The target was 2,4-dihydroxyhept-2-ene-1,7-dioic acid aldolase from Pseudomonadota.

Target sequence: MTTQTLTATSIANIRTEKARGYLIQLCKHFAHKIDATFADNKGRIAFGAGVCELNAEDENILIAQVSTANETQLTTLEDVVERHLKRFALKEELSVQWVRD

Starting nanobody, numbered sequentially along the chain: EVQLVESGGGLVQAGESLRLSCAASGSLGPLNVMGWYRQPPGKQREGVAAITSFGTTFYAESVKGRFAISKANAKNTVYLQMNSLRPEDTAVYYCKVLNVRGLYWGQGTQVTVSS

Structure prediction before any mutation:
Amino acid sequence: MTTQTLTATSIANIRTEKARGYLIQLCKHFAHKIDATFADNKGRIAFGAGVCELNAEDENILIAQVSTANETQLTTLEDVVERHLKRFALKEELSVQWVRD
Amino acid sequence: EVQLVESGGGLVQAGESLRLSCAASGSLGPLNVMGWYRQPPGKQREGVAAITSFGTTFYAESVKGRFAISKANAKNTVYLQMNSLRPEDTAVYYCKVLNVRGLYWGQGTQVTVSS
Repeated sequence: MTTQTLTATSIANIRTEKARGYLIQLCKHFAHKIDATFADNKGRIAFGAGVCELNAEDENILIAQVSTANETQLTTLEDVVERHLKRFALKEELSVQWVRD
Repeated sequence: EVQLVESGGGLVQAGESLRLSCAASGSLGPLNVMGWYRQPPGKQREGVAAITSFGTTFYAESVKGRFAISKANAKNTVYLQMNSLRPEDTAVYYCKVLNVRGLYWGQGTQVTVSS
């Protein structure tokens, strides 16, 4: 390994007119079991394997950032976030493309 | 296009402090991670500290309690306060930004800590 990373991080920019709604729904979904909060078009979900931070200040763009200790955990957490968002999106097909560190 | 300019490097004695700055030009977007990596002589580049747009910080174990990452209210600038410097902190320090468009690196600033 030529570069030793501090964390594994990726960011996705998800175009949708329901950005704030999905942010709230995702945070509420996980709040049953883990530390998940939202306020002011921003959300944070503290998974055991890492953290997901959400921004919906632009009502037409949901931004999700996932940070974990390693790339394997990053792939897992990206999948968790993506699958839940796509399940919530009953009337549209979300395009989720992660930009990795 | 994001351009990163580091400053604040130099030669100091062990036990002294140094503050690095990294100014980013261009639009970073509402979510990003800014941070510092370093490459000691003859070794792999390693992560030192990072800060998210939400202010969540991450530190390498070797620097916890000695280094502090912060960012300015005037946006797009990240700082690394390096206290209690040791010879093993000697390295080229690089600023890094990750945003939705990609990964950006600065050209690096040399920090040398002598006994």

All structures and binding effects described here were estimated by computation and would require experiments to confirm.

## Trial 1: P30S

The CDR1 substitution P30S was predicted to destabilize the complex. Binder Pro30 had rested against target Asn55 and Ile63, whereas the serine variant could not be placed reliably. The proline ring may have supplied both nonpolar surface and a useful restraint on the loop.

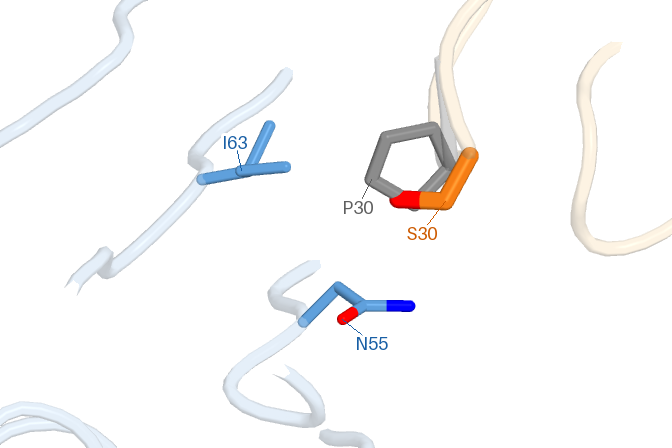
P30S beside target Asn55 and Ile63, with the old side chain in gray, the new one in orange and target residues in blue. Only one of the repeated predictions is pictured each time, with dashes for its possible hydrogen bonds; the text goes by what most predictions agree on, which may be fewer bonds.

## Trial 2: T52Y and N99I

Combining T52Y in CDR2 with N99I in CDR3 gave a design inferior to the start by the score. Binder Thr52 had hydrogen-bonded to target Glu53, while binder Asn99 only grazed target Ile11 and Val99. No dependable binding mode emerged. Tyrosine may have been too long to preserve the hydrogen bond, but neither substitution was tested alone.

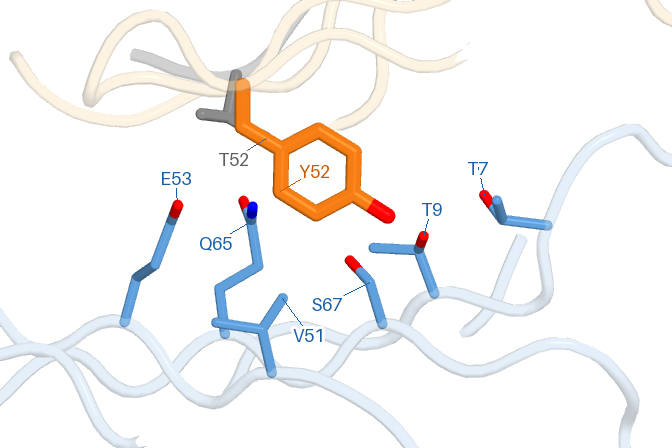
T52Y overlaid on the earlier pose, near target Val51, Glu53 and Gln65.

## Trial 3: K96Y

K96Y in CDR3 was predicted to destabilize the complex severely. Binder Lys96 had formed a salt bridge with target Asp101, which a neutral tyrosine could not reproduce. Losing that charge pair was a likely cause, although the variant's own contacts remained uncertain.

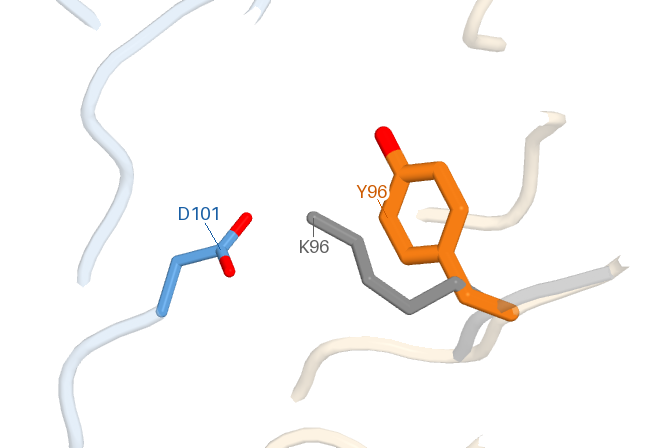
K96Y overlaid on the earlier pose, beside target Asp101.

## Trial 4: T52D and G102Q

The pair T52D and G102Q was inferior by the score and left the binder's position unresolved. Aspartate in place of binder Thr52 would be expected to repel target Glu53, the former hydrogen-bond partner. Gly102 in CDR3 had made only marginal contact with target Val99, but its replacement could also have contributed.

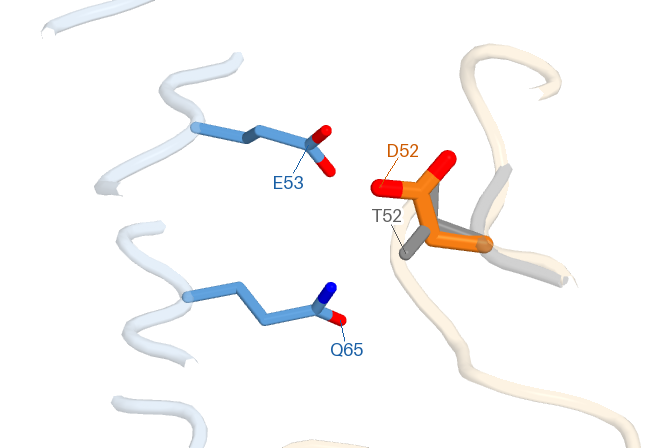
T52D overlaid on the earlier pose, near target Glu53 and Gln65.

## Trial 5: L31W

Enlarging a CDR1 side chain through L31W was predicted to destabilize the complex. Binder Leu31 had nestled against the target strand residues Leu54, Asn55, Ile63 and Ala64. The variant had no trustworthy pose, perhaps because the broad indole ring fitted this patch poorly.

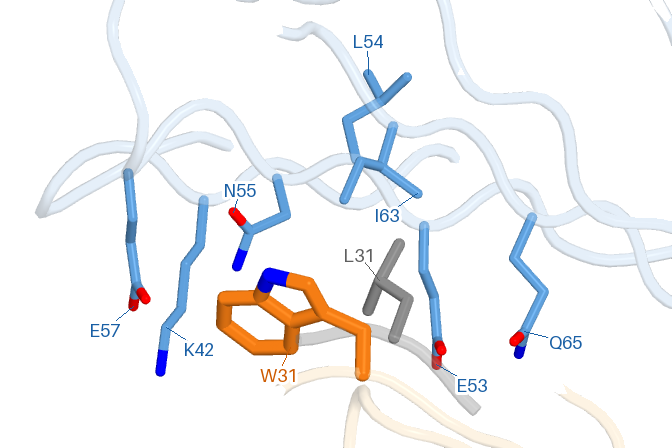
L31W overlaid on the earlier pose, near target Leu54, Asn55 and Ile63.

## Trial 6: L98N

By the score, L98N in CDR3 was inferior to the starting design. Binder Leu98 had lain against target Thr9, Ile11, Arg100 and Asp101. A short polar amide may have covered this surface less well, though the new contacts could not be assigned with confidence.

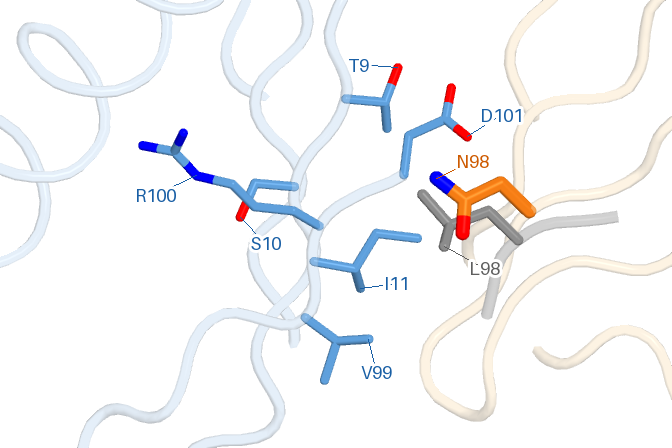
L98N among target Thr9, Ile11, Arg100 and Asp101.

## Trial 7: L31F

L31F was predicted to destabilize the complex, and no clear binding mode replaced the leucine's fit around target Asn55 and Ile63. Together with the tryptophan result, this suggested that hydrophobicity was insufficient and that the site preferred leucine's branched shape to an aromatic ring.

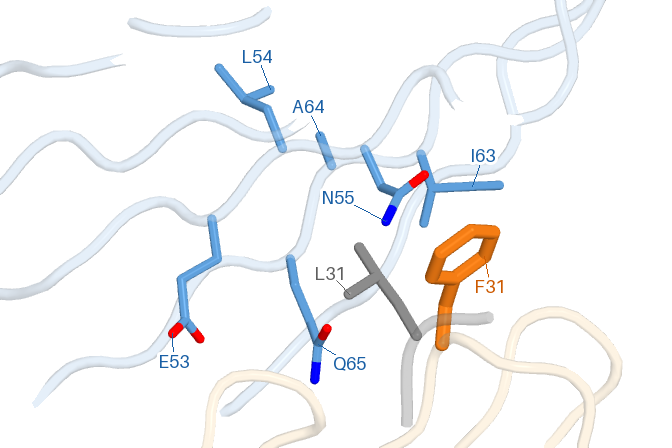
L31F near target Leu54, Asn55, Ile63 and Ala64.

## Trial 8: F58T

The CDR2 substitution F58T proved inferior by the score. Binder Phe58 had covered the target loop residues Leu6 and Thr7, and the threonine variant could not be positioned with confidence. The smaller side chain probably offered that loop too little packing surface.

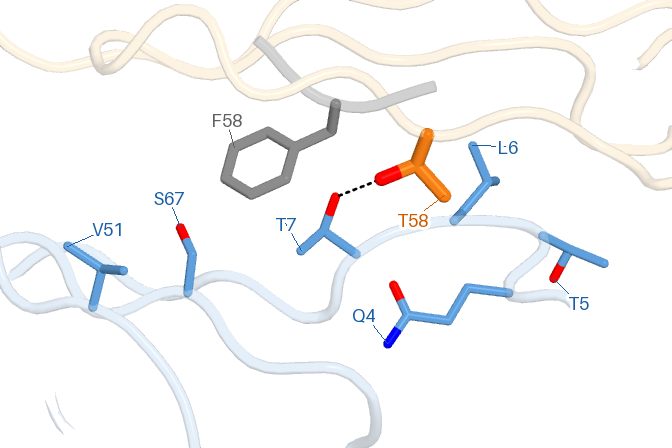
F58T beside target Leu6 and Thr7.

## Trial 9: V33I

V33I in CDR1 was predicted to stabilize the complex greatly, and this design became the current lead. Binder Ile33 contacted target Thr9 just as valine had, while framework Gln44 lost its packing against target Thr2. The extra carbon may have filled space more snugly, but the contacts did not explain so large a gain.

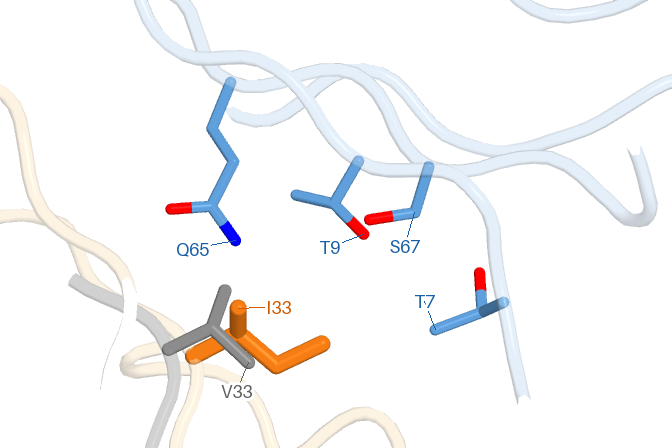
V33I near target Thr7, Thr9, Gln65 and Ser67.

## Trial 10: Y59L

Y59L in CDR2 left predicted stability essentially unchanged and was not retained. Tyrosine and leucine alike merely brushed target Leu6, suggesting that this side chain contributed little to the interface.

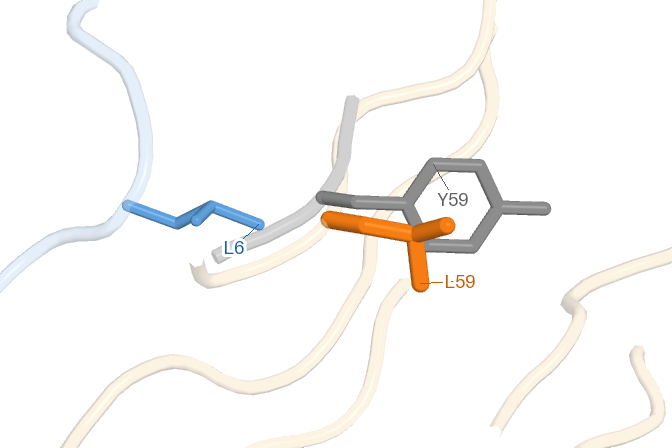
Y59L beside target Leu6.

## Trial 11: S53M

With S53M in CDR2, the design was far inferior to the current lead by the score. Binder Ser53 had lacked a persistent target contact. Methionine reached target Asn55, but the neighboring binder Phe54 lost its packing against target Gly43 and Arg44. Accommodating the longer side chain apparently cost the loop more than the new contact returned.

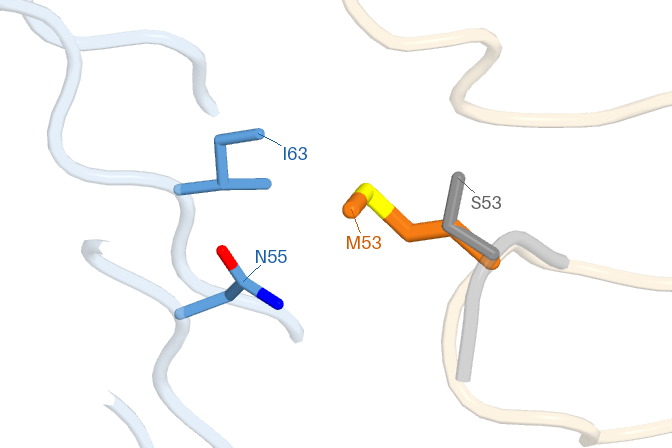
S53M near target Asn55 and Ile63, with the old binder overlaid on the new pose.

## Trial 12: Y59W and L103E

Together, Y59W and L103E were predicted to destabilize the complex markedly. Binder Trp59, like the tyrosine, only skimmed target Leu6. In CDR3, Leu103 had packed against target Asp101, and glutamate now put a negative charge beside that carboxylate. Repulsion was the more plausible explanation, although the two effects were not separated.

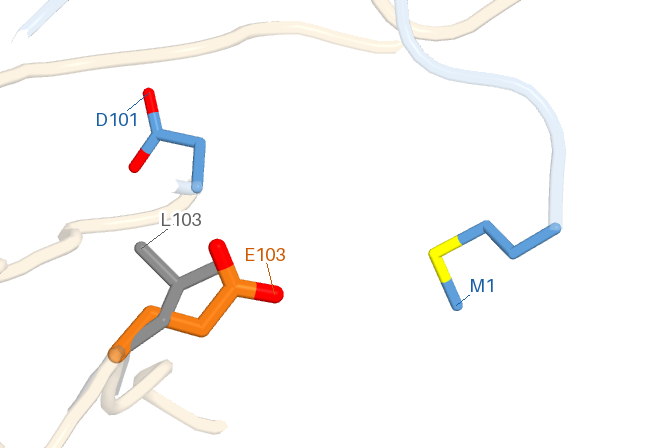
L103E near target Met1 and Asp101.

## Trial 13: L98N

L98N, now made in the design carrying Ile33, was far inferior by the score. The leucine's contacts with target Thr9, Ile11, Arg100 and Asp101 again gave way to an uncertain pose. Asparagine thus seemed ill suited to this site in either background.

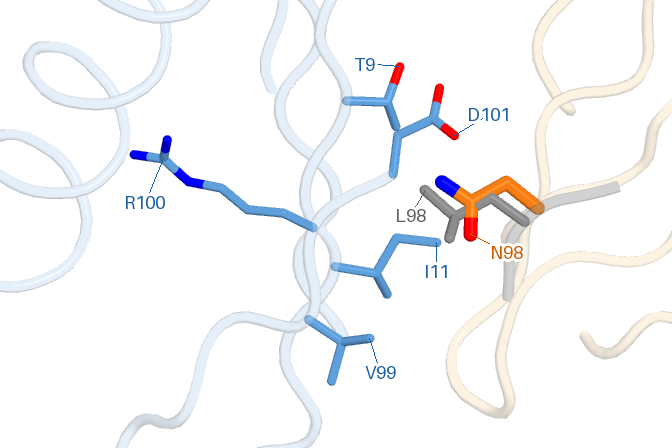
L98N beside target Thr9, Ile11, Val99, Arg100 and Asp101.

## Trial 14: P30K and L31V

The adjacent substitutions P30K and L31V were predicted to destabilize the complex strongly. Binder Pro30 and Leu31 had jointly covered target Leu54, Asn55 and Ile63 through Gln65, and the variant lacked a reliable placement. Lysine may have loosened the loop and valine shortened its reach, but their shares of the loss were unknown.

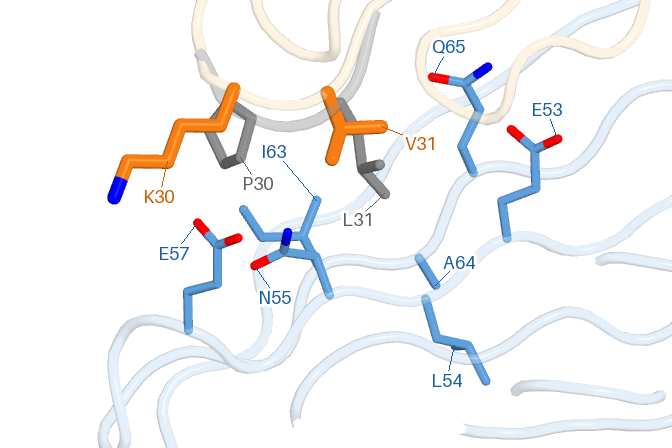
P30K and L31V overlaid on the earlier pose, near target Leu54, Asn55, Ile63 and Gln65.

## Trial 15: L103G

L103G was superior by the score and joined V33I in the current lead. Binder Gly103 kept only a glancing contact with target Asp101, and binder Leu98 no longer packed against target Arg100. These losses did not explain the improvement. One possibility, consistent with the glutamate variant, was that target Asp101 was better left open to water than flanked by a nonpolar or acidic side chain.

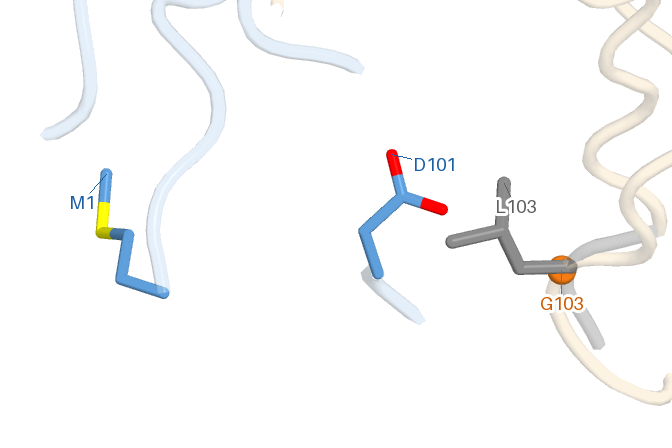
L103G near target Met1 and Asp101.

## Trial 16: F54L and L98F

F54L with L98F was predicted to stabilize the complex, and both were carried forward. Binder Leu98 had by then packed only against target Thr9, whereas Phe98 spanned target Thr9 through Ile11 and Val99 through Asp101. In CDR2, Leu54 gave up the phenylalanine's contacts with target Lys42 and Gly43, kept those with Arg44 and Glu53, and added a backbone hydrogen bond to Glu53.

Elsewhere, the backbone of binder Ser53 also bonded to target Glu53, and binder Leu31 gained packing against target Glu53 and Gln65. Binder Thr56 lost its hydrogen bond to that glutamate, and binder Val100 its contact with target Asn13. The benefit could have come from broader CDR3 packing, a resettled CDR2, or both.

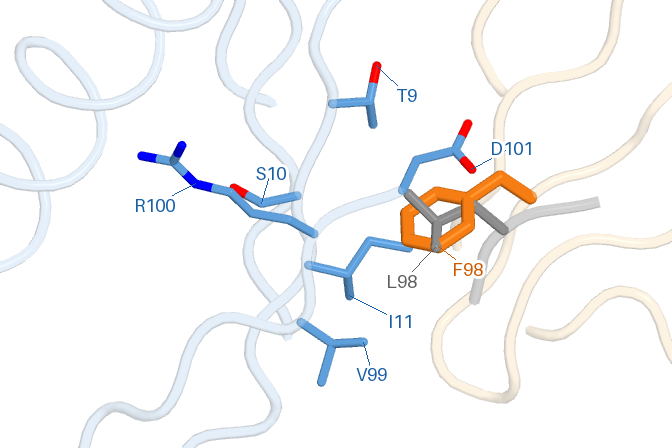
L98F among target Thr9 through Ile11 and Val99 through Asp101.

## Trial 17: S53D

S53D was inferior to the current lead by the score. The binder adopted a different pose, in which Asp53 had no lasting target contact and the serine's backbone hydrogen bond to target Glu53 was gone. Repulsion between the carboxylates may have driven the shift.

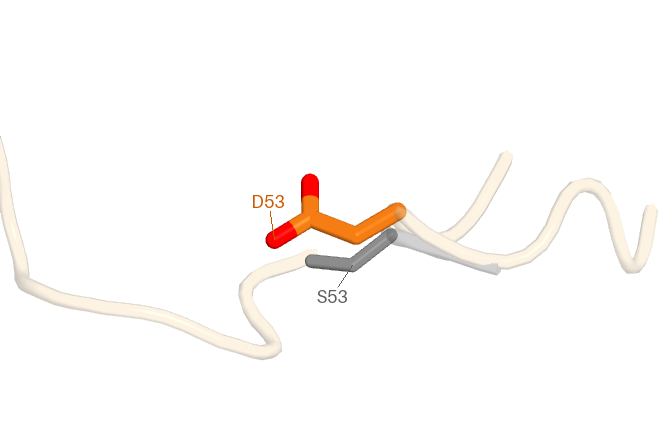
S53D with the old binder overlaid on the new pose and no target residue near enough to draw.

## Trial 18: F98Q

F98Q was about level with the current lead by the score and was not adopted. Binder Gln98 packed more narrowly, against target Thr9 and Asp101, but hydrogen-bonded to the Thr9 backbone. Binder Leu54 meanwhile lost contact with target Arg44. The new bond may have offset the lost packing, with glutamine reaching a partner that the shorter asparagine perhaps could not.

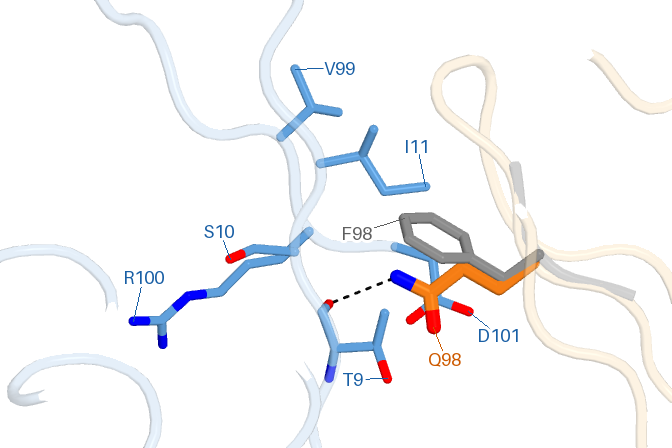
F98Q near target Thr9, Ile11 and Asp101.

## The resulting design and the target's preferences

The best design was that of trial 16, which carried V33I, F54L, L98F and L103G. It was far superior to the start by the score, and its interface was modelled with confidence.

Final sequence: EVQLVESGGGLVQAGESLRLSCAASGSLGPLNIMGWYRQPPGKQREGVAAITSLGTTFYAESVKGRFAISKANAKNTVYLQMNSLRPEDTAVYYCKVFNVRGGYWGQGTQVTVSS

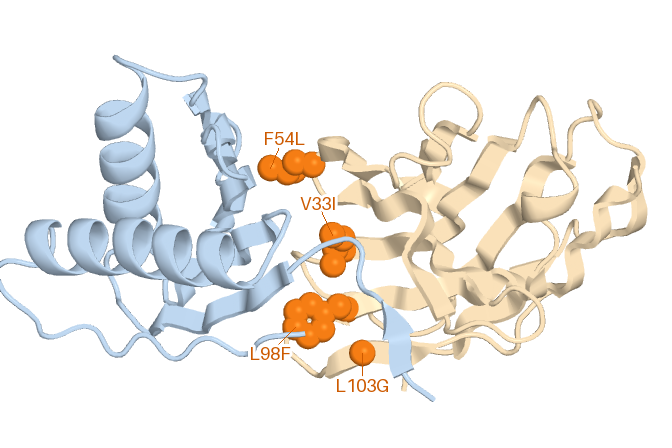
The final complex, with the target in pale blue, the binder in pale orange and side chains that differ from the start as orange spheres.

Against the target's strands, the predictions favored closely fitted nonpolar residues in CDR1: Pro30 and Leu31 over target Asn55 and Ile63, and Ile33 on target Thr9. In CDR2 they favored hydrogen bonds to target Glu53, supplied by binder Thr52 and the backbones of Ser53 and Leu54, along with the ring of binder Phe58 over target Leu6 and Thr7. Framework Arg45 and Gly47, never varied, paired backbone to backbone with target Gln4. In CDR3 the preferred features were the positive charge of Lys96 opposite target Asp101, phenylalanine or glutamine at position 98, and glycine at position 103.

The predictions disfavored serine at binder position 30, aromatic rings at 31, methionine or aspartate at 53, threonine at 58, tyrosine at 96 and asparagine at 98. They also argued against acidic side chains near target Glu53 or Asp101, although part of that evidence came from paired substitutions.